# Fitting a minibinder to a Caulobacteraceae HPt domain

A histidine, with an arginine beside it and small glycines and serines farther along its helix, marked the site on the target, an HPt domain-containing protein from Caulobacteraceae. Nothing was measured: all structures and effects on binding were computed predictions.

Target sequence: MGNDPLAPLRARFTQRCVDDVATLRSLLNQDPVVRREPLRMLAHRLSGIAGSFGHTSLSTLAGDIDYDLTQDQLVTDEKLSELVTALELIIREVRGSGPTGS

Starting binder, 91 residues: MIIRILRRLIRVLRRLVRLLRRGEDEEIIRQAYNQVRRLMNALRDNGIPVAPIGENYNFARRAMQPPSEEFLEYLEEMANMLERYVREQEQ

The binder met the target through a long loop and its third helix. Each trial introduced mutations into the incumbent, the best binder so far.

## The third helix and the target's arginines

Trial 1 put aspartate in place of Pro49 and lysine in place of both Glu55 and Glu70, and predicted affinity fell sharply. Glu70 had formed salt bridges with target Arg16 and Arg45, which lysine would probably repel. No reliable pose emerged to confirm this.

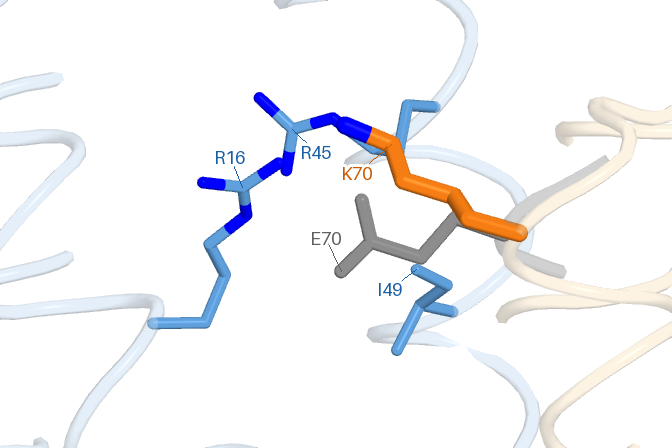
Lysine (orange) in place of Glu70 (gray), overlaid on the earlier pose beside target Arg16 and Arg45 (blue). Dashes in these pictures mark polar contacts in a single prediction; the description keeps to bonds found in a majority of the models.

Trial 2, with threonine in place of Pro52, methionine of Pro66, tyrosine of Phe71 and glutamate of Tyr74, was predicted to destabilize the complex greatly. The variant could not be placed confidently. Tyr74 had rested against target Leu9, Phe13, Ile49 and Phe53, a hydrophobic patch probably ill suited to a charge.

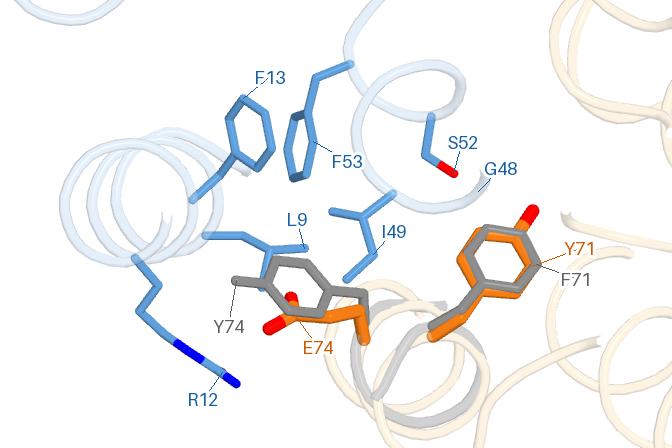
Glutamate in place of Tyr74 and tyrosine of Phe71, overlaid on the earlier pose near target Ile49 and Phe53.

In trial 3, tyrosine in place of Glu70 alone made predicted affinity fall steeply. The ring still touched target Arg45 and Ile49, but both salt bridges vanished, as did contacts from binder Gln65 and Ser68. Packing apparently could not substitute for charge.

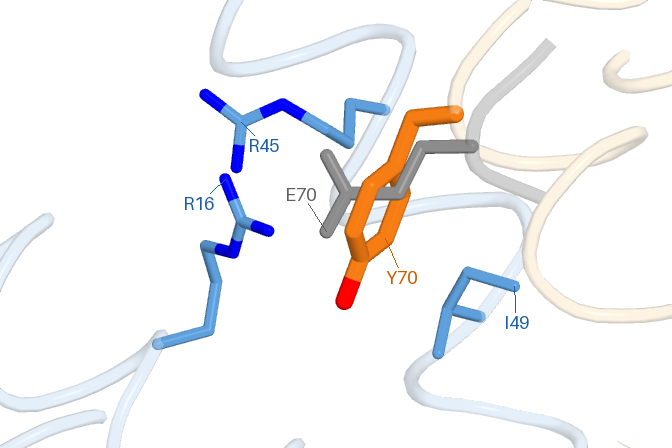
Tyrosine in place of Glu70, with target Arg16, Arg45 and Ile49.

## Around the target's glycine-rich stretch

Serine in place of Gly54, in trial 4, left predicted affinity about level, and the incumbent stayed. This loop position kept its backbone hydrogen bond to target Gly51 and added packing there. Binder Phe59 reached target Thr60, but binder Gln65 lost its contacts, perhaps offsetting the gains.

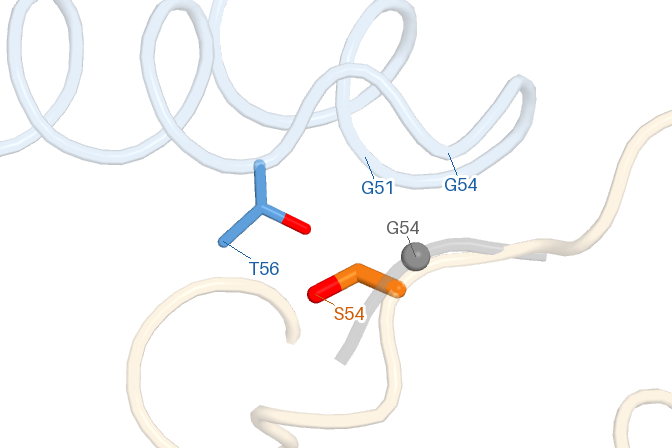
Serine in place of binder Gly54, with target Gly51, Gly54 and Thr56.

Trial 5 combined glutamate in place of Met40, serine of Glu70, leucine of Phe71 and phenylalanine of Leu82; predicted affinity fell heavily. Removing the acid that paired with the target's arginines was a plausible cause, though the pose was too uncertain to tell.

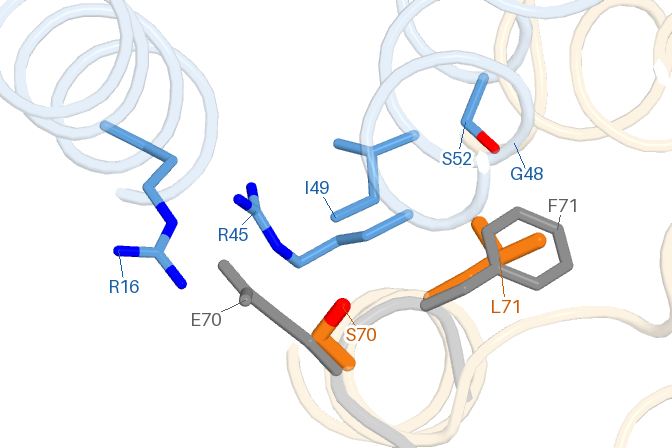
Serine in place of Glu70 and leucine of Phe71, overlaid on the earlier pose near target Arg16, Arg45 and Gly48.

With isoleucine in place of Val50, glutamine of Ala51, methionine of Ile53 and histidine of Phe71, predicted affinity rose in trial 6, and all four were carried forward. Like phenylalanine, His71 lay against target Gly48 and Ile49, but it also hydrogen-bonded to the target's Gly48 backbone and Ser52. Glycine leaves the backbone accessible, which may suit a polar ring. Binder Gln51 also settled against target Arg10, and binder Met78 against target Ser52 and Phe53, so no single mutation could take the credit.

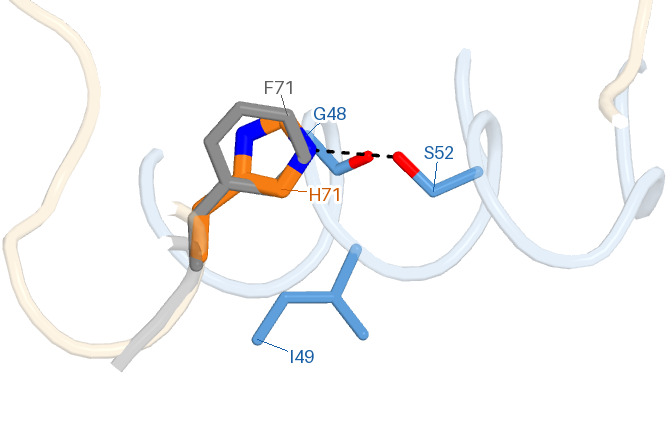
Histidine in place of Phe71, with target Gly48, Ile49 and Ser52.

## The edges of the interface

Trial 7 placed leucine in place of Gln65, aspartate of Ser68 and phenylalanine of Tyr85; predicted affinity hardly moved, and none was kept. Leucine gave up hydrogen bonds to target Arg40, Asp66 and Thr70, suggesting these were dispensable or compensated. Binder positions 68 and 85 still touched target Arg45 and Pro5, respectively.

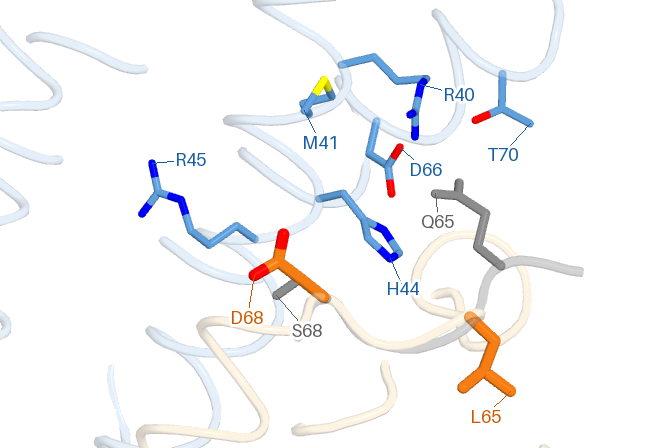
Leucine in place of Gln65 and aspartate of Ser68, near target His44, Arg45 and Asp66.

Tyrosine in place of Gly47, glycine of Pro49, and aspartate of both Pro67 and Glu70 were predicted to destabilize the complex severely in trial 8. The shorter acid at position 70 may have reached the target's arginines poorly, but there was no dependable pose to judge from.

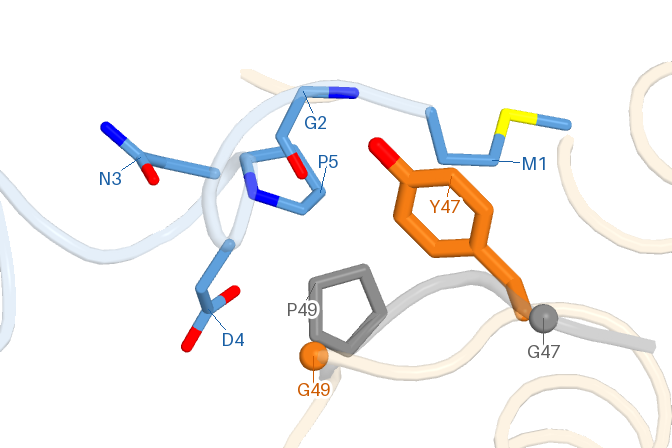
Tyrosine in place of Gly47 and glycine of Pro49, overlaid on the earlier pose near target Gly2 and Asn3.

Trial 9 brought arginine in place of Met53, lysine of Gln65 and phenylalanine of Tyr85, and predicted affinity fell far. Lys65 gained a salt bridge to target Asp66 but sat near the like charge of target Arg40. Arg53 lost methionine's contact with target Ser52, and the neighbouring backbone bond to target Gly51 disappeared. Either disturbance could have contributed.

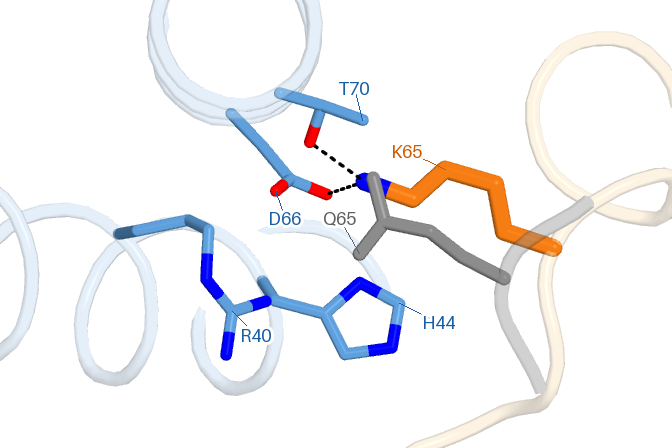
Lysine in place of Gln65, with target Arg40, His44, Asp66 and Thr70.

In trial 10, glutamate in place of Tyr74, leucine of Met78 and tryptophan of Tyr85 produced a large fall in predicted affinity. As in trial 2, an acid replaced a residue facing the hydrophobic patch, and no trustworthy pose resulted. The cost of burying charge was one possible explanation.

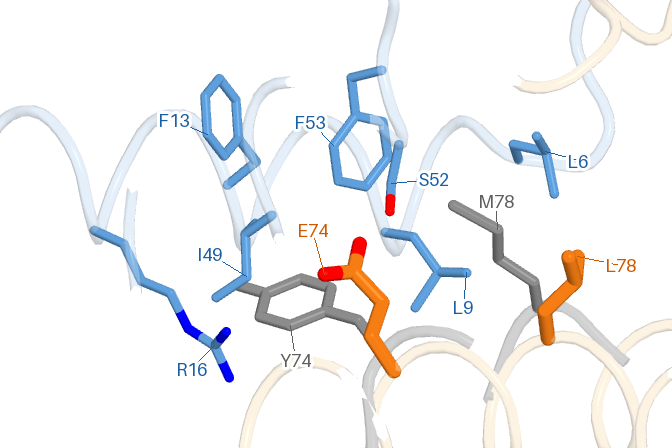
Glutamate in place of Tyr74 and leucine of Met78, near target Leu6, Leu9 and Phe53.

Threonine in place of Ile50, leucine of Arg61 and tryptophan of Tyr85 were predicted to destabilize the complex in trial 11. Tryptophan stayed on target Pro5, but the smaller, polar threonine let go of target Leu6. This and other losses seemingly outweighed new contacts around target Thr60.

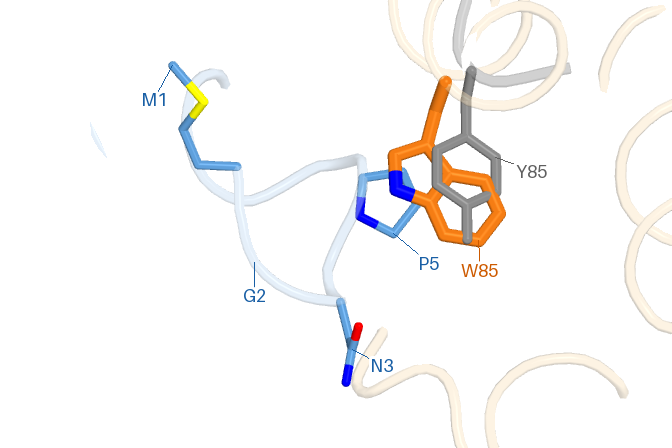
Tryptophan in place of Tyr85, near target Asn3 and Pro5.

## The long loop and the helix beside it

Trial 12 used serine in place of Asn56, isoleucine of Arg62 and glutamine of Glu70, and predicted affinity fell. Position 62 traded a salt bridge with target Asp64 for contact with target Gly48. Gln70, similar to glutamate in shape but neutral, touched target Arg45 without either salt bridge. The lost charge pairs probably mattered.

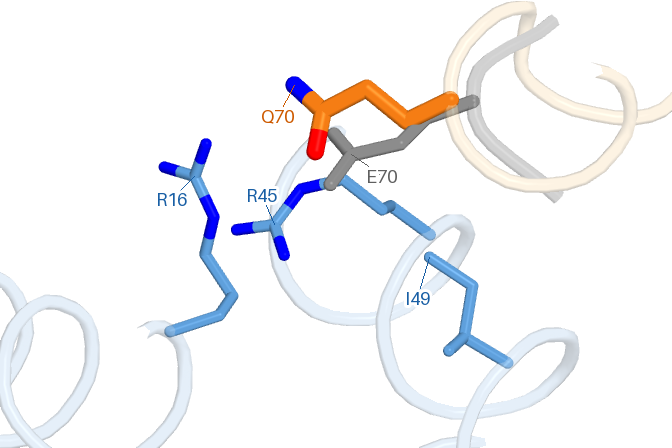
Glutamine in place of Glu70, with target Arg16, Arg45 and Ile49.

Methionine in place of Pro52, leucine of Gly54 and tryptophan of Glu70 were predicted to destabilize the complex strongly in trial 13. Tryptophan lay against both target arginines but offered no opposite charge, and Leu54 lacked the backbone bond to target Gly51. New packing by Met52 against target Leu6 and Phe53 was apparently insufficient.

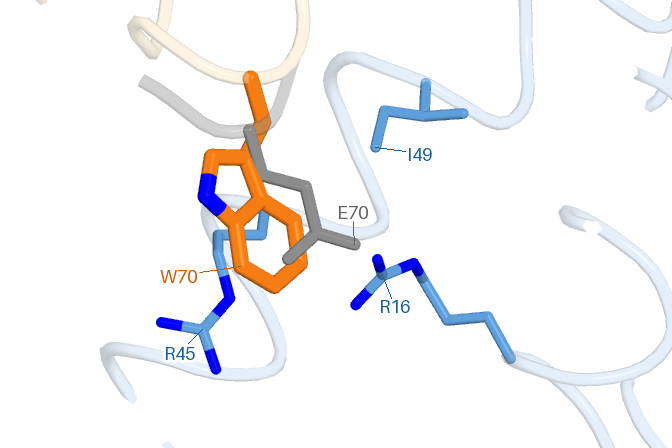
Tryptophan in place of Glu70, with target Arg16, Arg45 and Ile49.

Trial 14 put glycine in place of Pro49, valine of Tyr74 and alanine of Met81; predicted affinity rose, giving a new incumbent. Gly49, which has the amide hydrogen that proline lacks, formed a backbone hydrogen bond with target Asn3. Val74 kept contact with target Ile49 and Phe53, while Ala81 only grazed the surface. Binder Glu77 gained a salt bridge to target Arg12, and binder Gln51 a hydrogen bond to target Gly54. Together these polar gains may have repaid the lost packing.

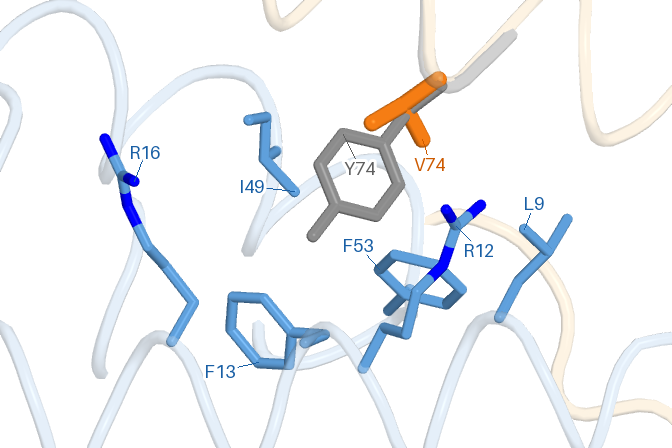
Valine in place of Tyr74, near target Leu9, Arg12, Ile49 and Phe53.

With arginine in place of both Met53 and Gly54, and alanine of Val74, predicted affinity fell sharply in trial 15. None of the three held a lasting contact, whereas their predecessors had engaged target Ile49, Gly51, Ser52 and Phe53. The arginines probably fitted this close approach poorly, and alanine may have been too short.

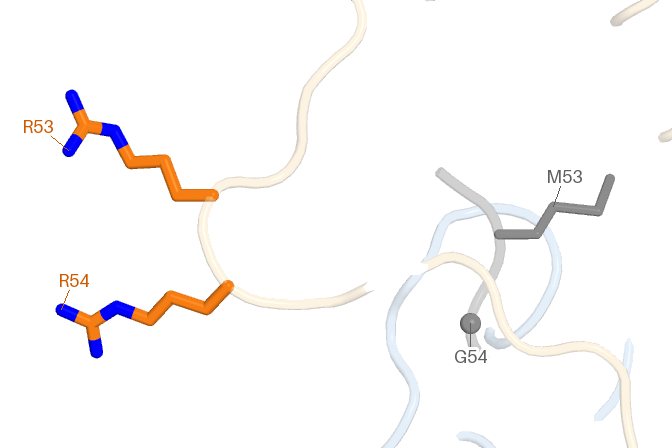
Arginine in place of both Met53 and Gly54, with the old binder overlaid on the new pose.

Trial 16 returned to serine in place of Gly54, which was now predicted to stabilize the complex and was kept. Serine preserved the backbone bond to target Gly51, nestled against that residue and target Thr56, and hydrogen-bonded to the threonine. That bond had been absent in trial 4, so the intervening mutations may have positioned the loop to allow it.

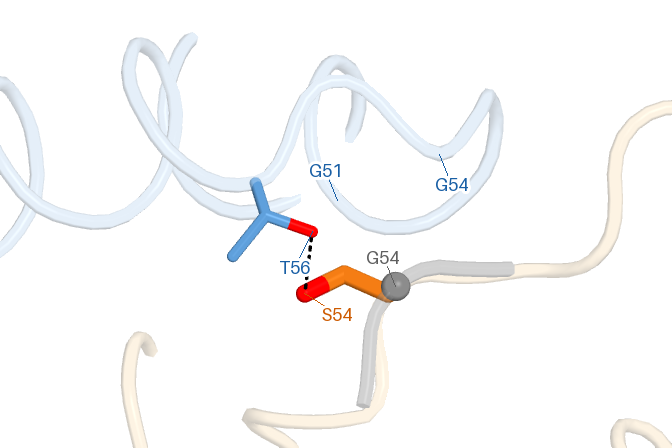
Serine in place of binder Gly54, with target Gly51, Gly54 and Thr56.

In trial 17, lysine in place of Gly47, tyrosine of Ile48, glutamate of Gln51 and isoleucine of Met53 made predicted affinity fall steeply. Backbone bonds to target Gly2, Asn3 and Gly51 disappeared, along with loop packing against target Leu6. The loop seemed to loosen broadly, with no single mutation identifiable as the cause.

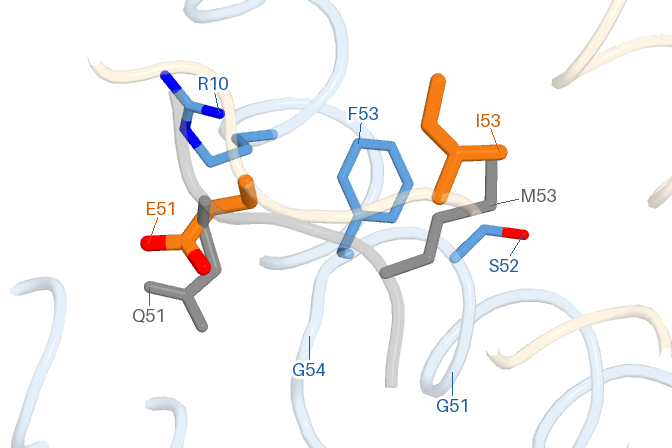
Glutamate in place of Gln51 and isoleucine of Met53, near target Arg10, Ser52 and Gly54.

## The whole interface

The best design came from trial 16, with predicted affinity far above the start. It carried Gly49, Ile50, Gln51, Met53, Ser54, His71, Val74 and Ala81.

Final sequence: MIIRILRRLIRVLRRLVRLLRRGEDEEIIRQAYNQVRRLMNALRDNGIGIQPMSENYNFARRAMQPPSEEHLEVLEEMANALERYVREQEQ

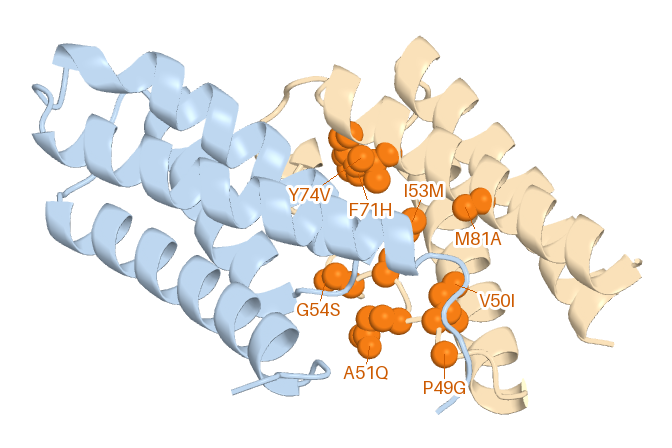
The final complex, target pale blue and binder pale orange, with side chains that differ from the start as orange spheres.

On the third helix, the predictions favored glutamate at 70 facing target Arg16 and Arg45; every variant replacing it fared worse, though only tyrosine was tested alone. They also favored combinations with histidine at 71 beside target Gly48 and Ser52, and hydrophobic side chains at 74 and 78, where valine and methionine sufficed.

In the loop, they favored glycines at 47 and 49 for backbone pairing with the target's N-terminus, hydrophobic residues at 50 and 53, and serine at 54 when it could reach target Thr56. The choices to avoid, judged mostly from combined mutations, were replacing Glu70, an acid at 74, arginine at 53 and bulky side chains at 47 or 54.